# Nanobody variants against a NadR/Ttd14 AAA domain-containing protein

Target, a NadR/Ttd14 AAA domain-containing protein from Acidobacteriota: MKIAFIGTHGVGKTTLCFELAGALKRQGVHVDIVKEVARLSPLPINRQTSLDAQTWILMTQVAEEIRSAARHQVVVCDRSVLDNYAYMVLACGRQKPIERFVAHWMKTYDLLFKVPMAGAASPDGVRDTDEFFMRSIDELVDTLLAEMKVPYEVLSPDGRADWADVVREVVLKRPELAKLF

Starting nanobody (VHH): QVQLVESGGGLVQAGGSLRLSCAASGFTDSSVIAAWFRRAPGKEREFVAAITLLTGVVYYTDSVKGRFTISRDHAKNTVSLQMNSLRPEDTAVYYCARARLVLEFLDEEGYDYWGQGTRVTVSA

Folding the sequences together gives this model.
Amino acid sequence: MKIAFIGTHGVGKTTLCFELAGALKRQGVHVDIVKEVARLSPLPINRQTSLDAQTWILMTQVAEEIRSAARHQVVVCDRSVLDNYAYMVLACGRQKPIERFVAHWMKTYDLLFKVPMAGAASPDGVRDTDEFFMRSIDELVDTLLAEMKVPYEVLSPDGRADWADVVREVVLKRPELAKLF
Amino acid sequence: QVQLVESGGGLVQAGGSLRLSCAASGFTDSSVIAAWFRRAPGKEREFVAAITLLTGVVYYTDSVKGRFTISRDHAKNTVSLQMNSLRPEDTAVYYCARARLVLEFLDEEGYDYWGQGTRVTVSA
Repeated sequence: MKIAFIGTHGVGKTTLCFELAGALKRQGVHVDIVKEVARLSPLPINRQTSLDAQTWILMTQVAEEIRSAARHQVVVCDRSVLDNYAYMVLACGRQKPIERFVAHWMKTYDLLFKVPMAGAASPDGVRDTDEFFMRSIDELVDTLLAEMKVPYEVLSPDGRADWADVVREVVLKRPELAKLF
Repeated sequence: QVQLVESGGGLVQAGGSLRLSCAASGFTDSSVIAAWFRRAPGKEREFVAAITLLTGVVYYTDSVKGRFTISRDHAKNTVSLQMNSLRPEDTAVYYCARARLVLEFLDEEGYDYWGQGTRVTVSA
């Protein structure tokens, strides 16, 4: 079973991954985490360097997901290939061949959790350039999920304290896990 | 061939309002961000506001927050700047711009396409 937390940077995906993996290990499940492949990668100076770097990140994510799924009952991903593609689009524009691959690969996730940003966007715009990039990614992820018709679970922006419990309950009720126990 | 054409400039008294429009033609939907820049007499061109064309995320320079509103009309392929509570220091030539990449969106060098500009004069 493959589970991913999707959303813009800085929203707490990594914490949720570790909390879920810990809960599954306590239940005796063989679980692995696919960590974010690129740490906070700066936007590249030129278009070709940016596209190669973003392509490497996306393809390395795919490779790590395949490796982990071959050896574990459950794989918990910190990002999906859709997230990585959103960063590629922001830096390089749309890449149709890669977008078609991403649309197919999104079908390999059994559960997706969209982690929301805290607070609504201000009518007076965002506060700084970092928030501009964060919100641009968040909106692009929503756009891509809609265009590709990807089913996902939404976490309530006001329910941050309960997110780990909500995620655990949804995951433990999956038929795939019922067969393991 | 991409072309950007600004309109709506003119003379207005302080405290007044103007609406600038930027019509785009020849676009293949490759642009991801649109912005307004301005050049005051004797100054360098400076950033005013930006909007993401697909998602509508907006950013304003501090001096215009709460007074200016950038918006888009996807159907008409236009980007607008509603300027309220205008001040004499808002006097400038206003340029619309578009970029295929969001890199350095505060810097004029990050933009691929430019309009010719429209003059806004705010009298005391």

The site combines target helices bearing Leu90, Ala91 and the stretch from Thr129 to Leu140 with target loops around Arg47 and Val126. Nanobody residues are numbered sequentially, without an antibody scheme. Every structure and binding outcome here is computed rather than measured. Each step makes one or more substitutions in the incumbent, the best nanobody so far, and is compared with it.

## The helix around target Phe132

Step 1 is Phe105Val in CDR3, where the phenylalanine rests against target Thr129, Phe132 and Phe133. If it is introduced, the predicted verdict for binding is a large impairment. The variant cannot be placed reliably on the target. A short valine probably cannot replace a ring that reaches two aromatic partners.

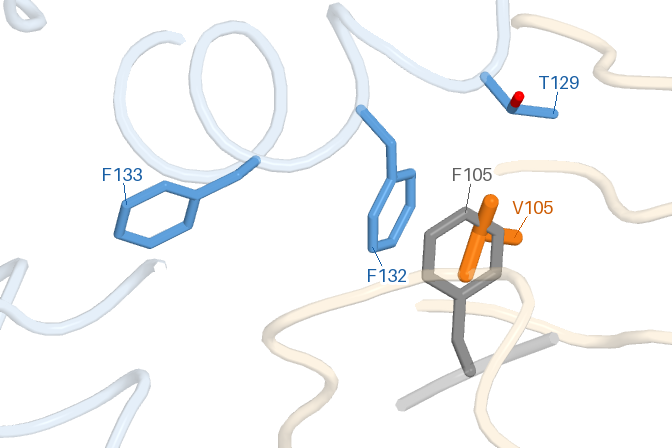
Phe105Val, with the old side chain in gray, the new one in orange, and target Thr129, Phe132 and Phe133 in blue. The close-ups each come from a single predicted structure, whose polar contacts are dashed; a bond that most other predictions lack is treated as absent in the text.

Step 2, Val57Gln, changes a CDR2 residue lying against target Phe132 and Arg135. With it applied, predicted binding is reduced. No trustworthy arrangement of the complex emerges, but a longer, polar side chain plausibly fits poorly beside the target's ring.

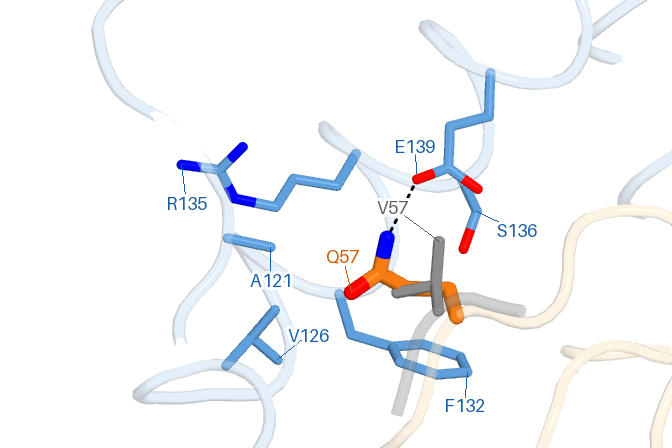
Val57Gln beside target Val126, Phe132, Arg135, Ser136 and Glu139.

Step 3 is Thr55Val+Val102Met+Asp112Trp. Thr55 in CDR2 touches target Glu139 and Leu140. In CDR3, Val102 touches target Leu90 and Phe133, while Asp112 has no lasting partner. For this variant, the interface is predicted to bind far better, and it becomes the incumbent.

Val55 adds target Ser136 to the threonine's contacts, Met102 extends to target Phe132, and Trp112 still finds no steady contact. Swapping a hydroxyl for a methyl may suit target Leu140, and a longer, flexible methionine may fill the hydrophobic patch more fully. This step cannot divide the credit among the three.

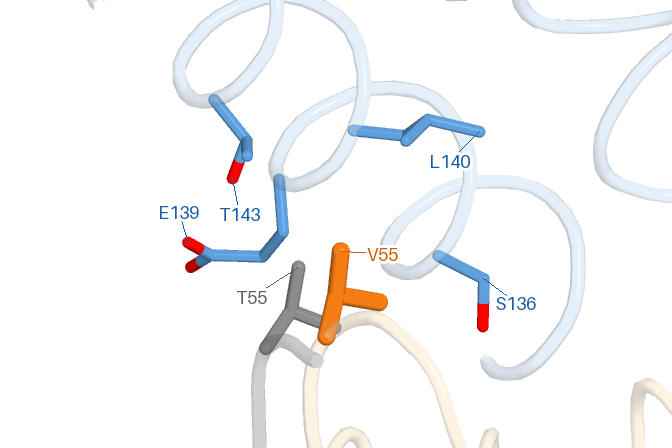
Thr55Val beside target Ser136, Glu139, Leu140 and Thr143.

Step 4 looks at Val57Lys, with the valine now sitting among target Phe132, Arg135, Ser136 and Glu139. Predicted call: greatly reduces binding. There is no dependable bound structure to inspect. Although target Glu139 offers an opposite charge, lysine and glutamine together suggest that this spot disfavors long, polar side chains.

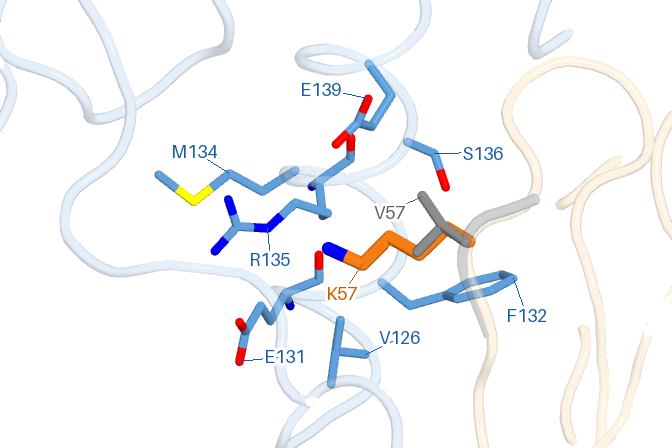
Val57Lys laid onto the earlier design's pose, near target Phe132, Arg135, Ser136 and Glu139.

Step 5 is Thr52Ile in CDR2, where the threonine contacts target Phe132. If it is introduced, the computed verdict for binding is improvement, and the substitution is carried forward. Ile52 touches target Leu90 as well as Phe132. Elsewhere, the nanobody's Leu101 gains contact with target Ala91, and its Glu109 forms a backbone hydrogen bond with target Arg47. A larger, wholly nonpolar side chain probably matches the target's aromatic surface better than a hydroxyl does.

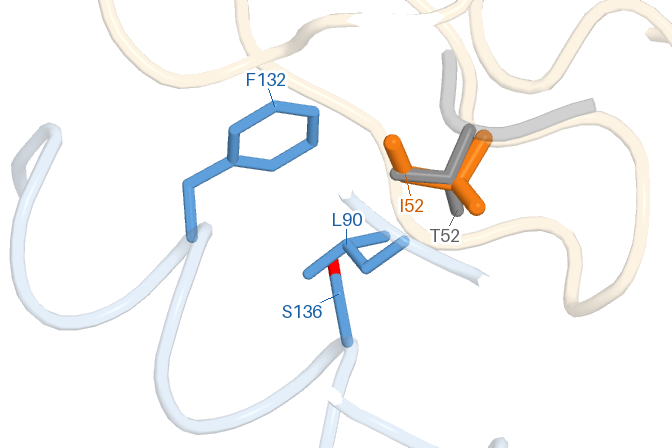
Thr52Ile beside target Leu90, Phe132 and Ser136.

## CDR2 and the neighboring loops

Step 6 is Leu54Phe+Glu104Arg+Phe105Leu. Leu54 in CDR2 grazes target Val89, Arg94 and Leu140. In CDR3, Glu104 forms a salt bridge with target Arg47, and Phe105 lies on target Thr129 and Phe132. With these applied, binding is expected to be greatly reduced.

Phe54 settles against target Arg94, Leu140 and Thr143, Leu105 keeps its predecessor's partners, and Arg104 has no stable contact. The nanobody also loses Ile33's contact with target Phe132 and Glu109's bond to target Arg47. Reversing the charge opposite an arginine is a likely cost, though it is not tested alone.

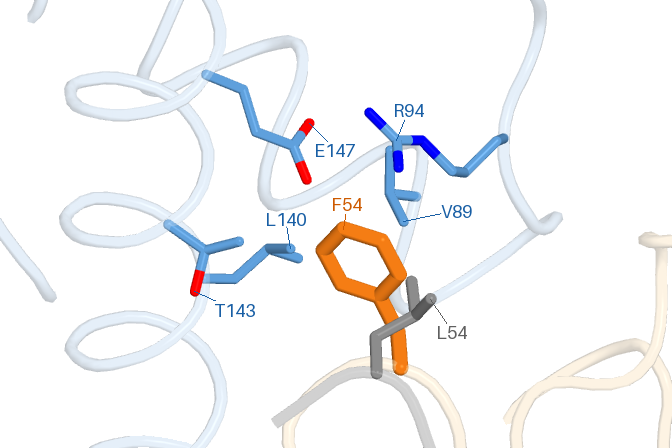
Leu54Phe beside target Val89, Arg94, Leu140 and Thr143.

Step 7 is Ile33Glu+Ala50Met+Val57Ile. All three positions border target Phe132: Ile33 in CDR1 leans on it, Ala50 in CDR2 brushes it, and Val57 touches it along with target Arg135, Ser136 and Glu139. For this variant, the interface is predicted to bind far worse. Its placement is too uncertain to assign contacts. A buried charge beside the ring, crowding from the larger side chains, or both could be responsible.

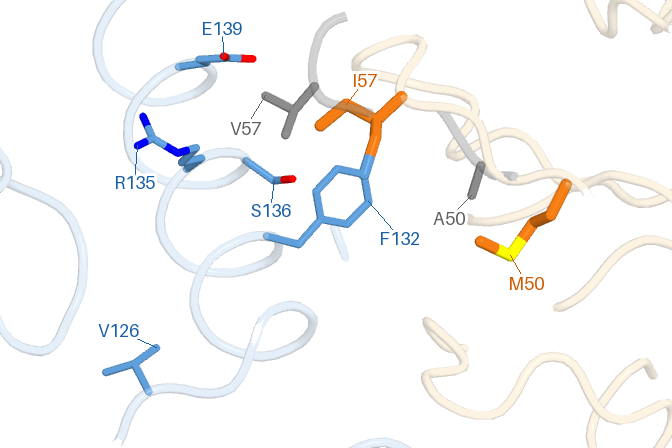
Val57Ile and Ala50Met near target Val126, Phe132, Arg135, Ser136 and Glu139.

Step 8 examines Val55Thr, which restores the starting residue where valine meets target Glu139 and Leu140. Predicted call: binding falls sharply. Threonine keeps both partners, but the nanobody's Val58 loses its backbone hydrogen bond with target Val126, and framework Tyr60 leaves target Asp124 and Gly125. Nanobody Asp62 approaches the like charge of target Asp128, while Phe105 gains target Phe133.

A hydroxyl may be costly to bury here and may shift how CDR2 sits. The result suggests that Val55 supplies at least part of the gain in step 3.

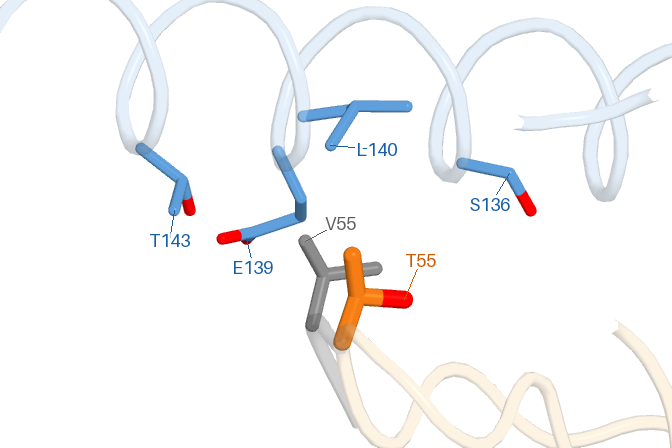
Val55Thr beside target Ser136, Glu139, Leu140 and Thr143.

Step 9 is Leu101Asn in CDR3, where the leucine lies against target Arg47 and Ala91. If it is introduced, the predicted verdict is improved binding, and this variant becomes the incumbent. Asn101 retains only target Ala91, and nearby Leu103 now reaches target Thr49. Ile52 loses target Leu90, and Glu109 loses its bond to target Arg47. A smaller polar residue may suit this charged edge, but the contacts do not clearly explain the gain.

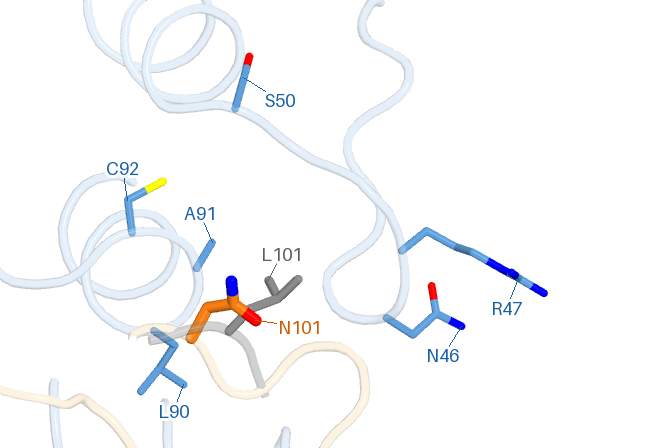
Leu101Asn near target Asn46, Arg47, Leu90 and Ala91.

Step 10, Val55Ala, shortens the side chain facing target Glu139 and Leu140. With it applied, predicted binding is roughly maintained, and the incumbent keeps valine. Alanine touches the same partners, while Leu54 gains a backbone hydrogen bond with target Thr143 and Leu103 leaves target Thr49. Read with step 8, this suggests that nonpolar character matters more than size at position 55.

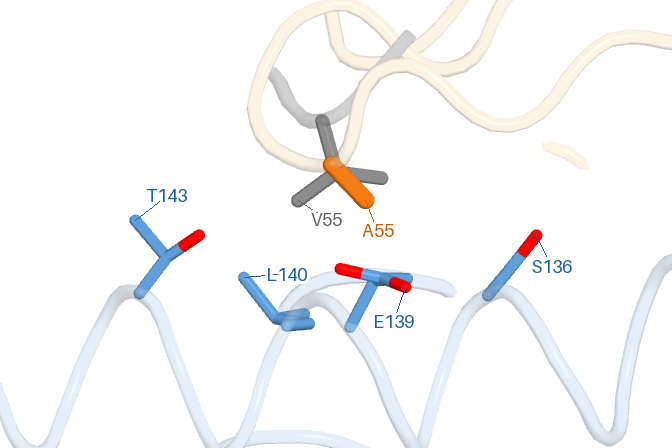
Val55Ala beside target Ser136, Glu139, Leu140 and Thr143.

## The target loops at Val126 and Arg47

Step 11 is Tyr59Arg in CDR2, where the tyrosine spans target Val126, Asp128, Thr129 and Phe132. For this variant, the modelled interface binds far worse. Arginine keeps all those partners except Thr129, but forms no salt bridge with target Asp128. Leu54 loses target Leu140, and Leu103 moves from target Thr49 to Arg47. A broad, rigid ring probably fills this junction of loop and helix better than a flexible, charged chain.

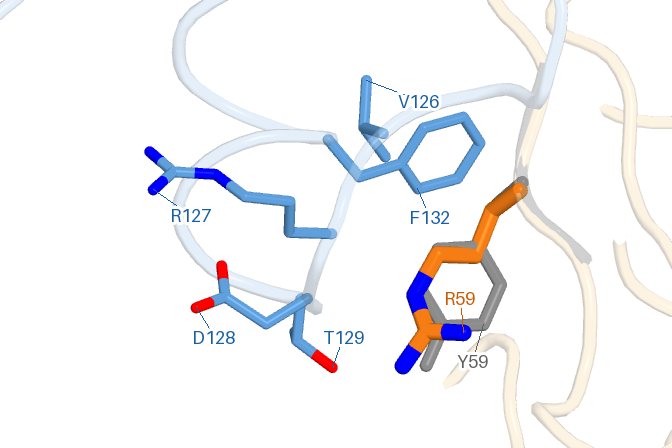
Tyr59Arg beside target Val126, Asp128, Thr129 and Phe132.

Step 12 looks at Leu54Ile+Val55Thr+Val58Thr, all in CDR2. Leu54 touches target Arg94 and Leu140, Val55 touches target Glu139 and Leu140, and Val58 pairs backbone to backbone with target Val126. Predicted call: reduces binding.

Thr55 keeps its partners, but Ile54 and Thr58 only skim the target, and the backbone bond is gone. That bond also disappears with Val55Thr alone, so the other two substitutions need not be at fault.

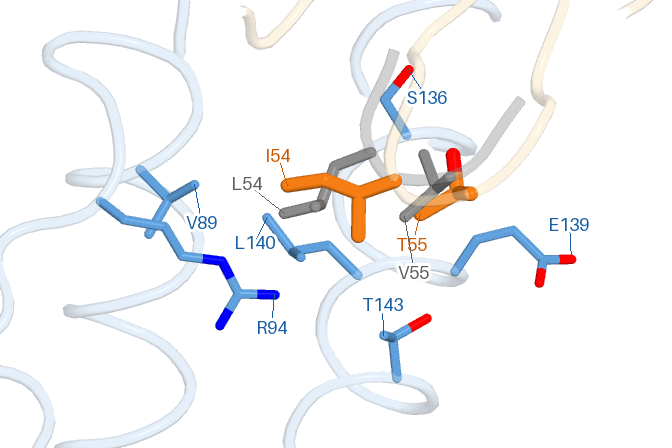
Val55Thr and Leu54Ile near target Val89, Arg94, Glu139, Leu140 and Thr143.

Step 13 is Leu54Val+Val58Phe+Leu103Trp. Beforehand, Leu54 meets target Arg94 and Leu140, Val58 bonds to the backbone of target Val126, and Leu103 in CDR3 rests on target Thr49. If these are introduced, the expected verdict for binding is impairment.

Val54 keeps only target Leu140. Phe58 preserves the bond and adds target Gly125, while Trp103 spreads over target Thr49, Ala91 and Phe133. The shorter reach at position 54 may outweigh the added packing, or the large rings may carry costs of their own.

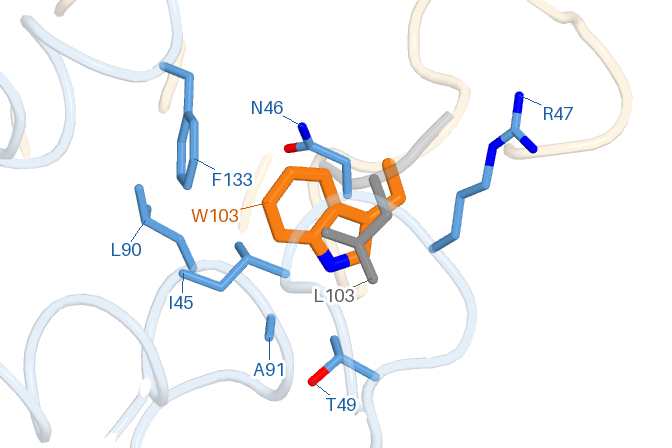
Leu103Trp near target Arg47, Thr49, Ala91 and Phe133.

Step 14, Leu103Gly, removes the side chain that touches target Thr49. With it applied, computed binding is about the same, so the incumbent stands. Gly103 makes only glancing contact with target Arg47, and Ile52 regains target Leu90. The leucine's packing at this edge apparently contributes little.

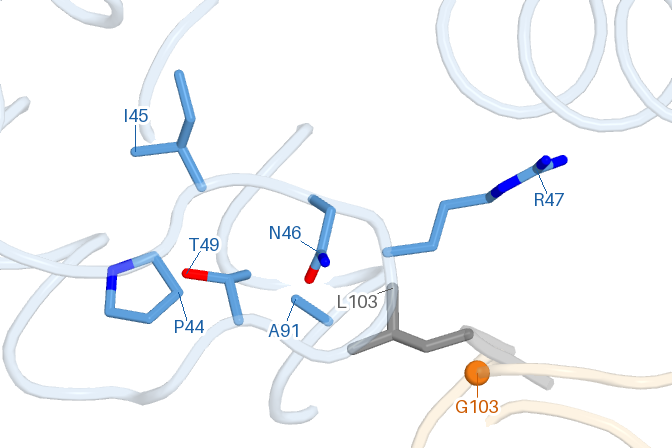
Leu103Gly near target Asn46, Arg47, Thr49 and Ala91.

Step 15 is Val58Ala, at the residue whose backbone pairs with target Val126. For this variant, the interface is predicted to bind much as before, and valine stays. The hydrogen bond survives, although Leu54 leaves target Leu140 and Leu103 trades target Thr49 for Arg47. Position 58 seems to work through its main chain, which alanine supplies equally well.

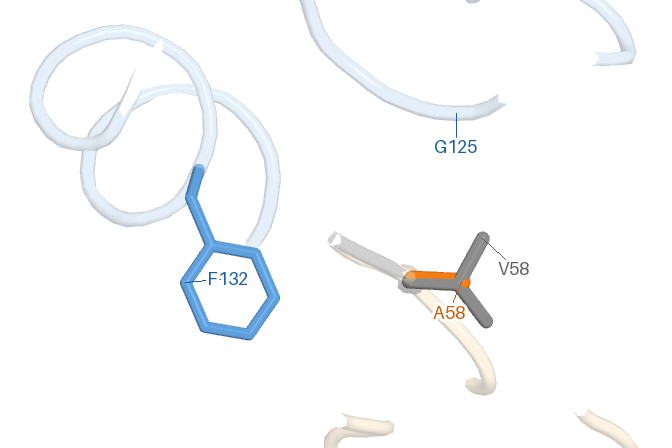
Val58Ala beside target Gly125 and Phe132.

Step 16 examines Ala50Ser+Tyr59Glu+Leu103Tyr. Ala50 lightly touches target Phe132, Tyr59 covers target Val126, Asp128, Thr129 and Phe132, and Leu103 meets target Thr49. Predicted call: greatly weakens binding.

Ser50 remains marginal, and Tyr103 reaches target Asn46, Arg47, Thr49 and Phe133. Glu59 touches target Arg127 and Phe132 and forms a salt bridge with target Arg135. Val58 exchanges its bond to target Val126 for one to target Arg135, Tyr60 loses target Asp124, and Leu54 loses target Leu140. As in step 11, losing the ring at position 59 is a plausible cause, and the new contacts do not appear to compensate.

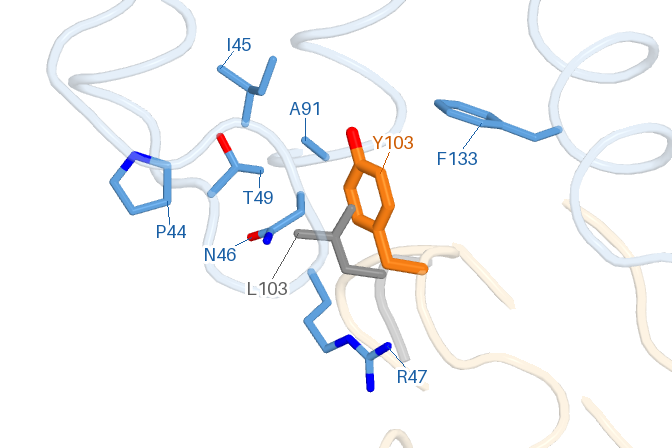
Leu103Tyr near target Asn46, Arg47, Thr49 and Phe133.

## The patch between target Leu90 and Phe132

Step 17 is Ile33Val+Ile52Thr+Met102Leu. All three outgoing residues touch target Phe132. Met102 also contacts target Leu90 and Phe133, pairing its backbone with that of Leu90. If these are introduced, the predicted verdict for binding is severe impairment.

Val33 has no persistent contact, whereas Thr52 and Leu102 retain their predecessors' partners. Leu54 loses target Leu140, and Leu103 shifts from target Thr49 to Phe133. Thinner nonpolar cover around target Phe132 is the likely cost, consistent with the preference for isoleucine over threonine in step 5.

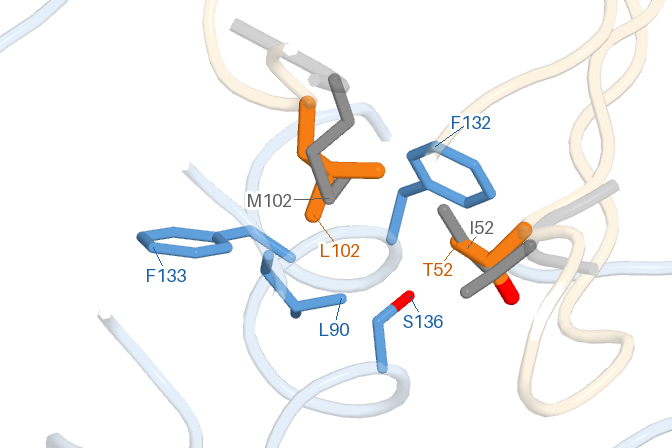
Met102Leu and Ile52Thr beside target Leu90, Phe132, Phe133 and Ser136.

Step 18 is Ile52Leu+Val58Tyr+Arg100Leu. Ile52 lies on target Phe132, Val58 bonds to target Val126, and Arg100 in CDR3 just reaches target Ala91, Cys92 and Gly93. With these applied, binding is expected to be reduced.

Leu52 adds target Leu90 and Ser136, Leu100 stays peripheral, and Leu54 loses target Leu140. Tyr58 touches target Gly125 and hydrogen bonds to the backbone of target Pro123, but no longer pairs with target Val126. Losing that pairing may explain the decline, though none of the three substitutions is isolated.

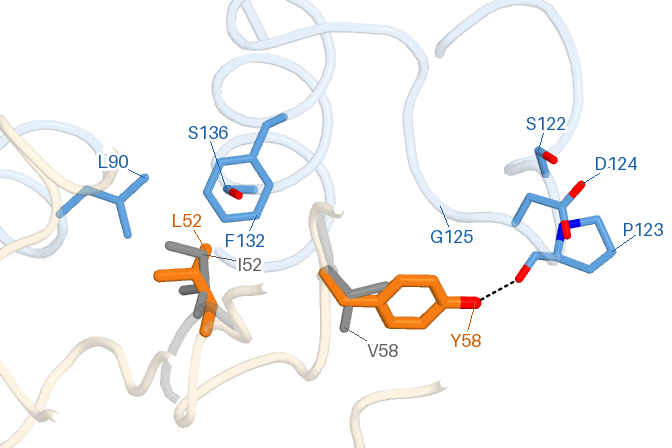
Val58Tyr and Ile52Leu near target Leu90, Pro123, Gly125, Phe132 and Ser136.

## The whole interface

The best design is the incumbent from step 9, carrying Thr52Ile+Thr55Val+Leu101Asn+Val102Met+Asp112Trp. It is predicted to bind far better than the start, and its interface is modelled with confidence.

Its sequence: QVQLVESGGGLVQAGGSLRLSCAASGFTDSSVIAAWFRRAPGKEREFVAAIILLVGVVYYTDSVKGRFTISRDHAKNTVSLQMNSLRPEDTAVYYCARARNMLEFLDEEGYWYWGQGTRVTVSA

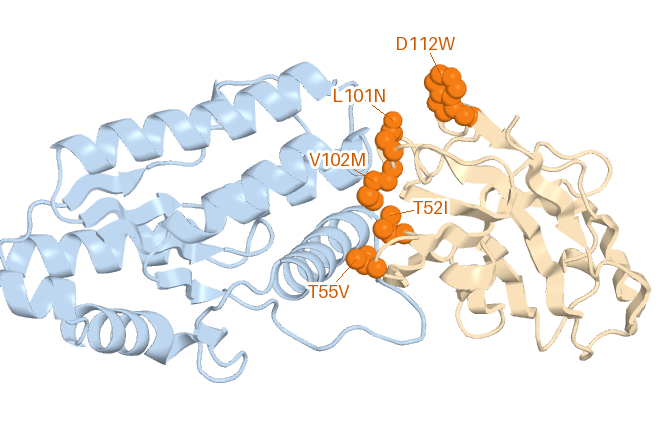
The whole final complex, with the target in pale blue, the nanobody in pale orange and the side chains that differ from the start as orange spheres.

The predictions favor a nonpolar enclosure around target Phe132 and its neighbors Leu90 and Phe133, built from the nanobody's Ile33, Ile52, Val57, Tyr59, Met102 and Phe105. Single substitutions support aromatic rings at 59 and 105, isoleucine over threonine at 52, and a compact hydrophobic residue at 57. The case for Ile33 and Met102 rests on their contacts and on combined substitutions, and Trp112 has no demonstrated role.

Around that core, the predictions favor valine or alanine at nanobody position 55, asparagine over leucine at 101, and an intact backbone pairing between position 58 and target Val126. Positions 58 and 103 each tolerate a smaller residue, and no combination that puts an aromatic ring at either comes out ahead. The changes to avoid are threonine at 55, long polar side chains at 57, a charged residue in place of Tyr59, and a small residue in place of Phe105.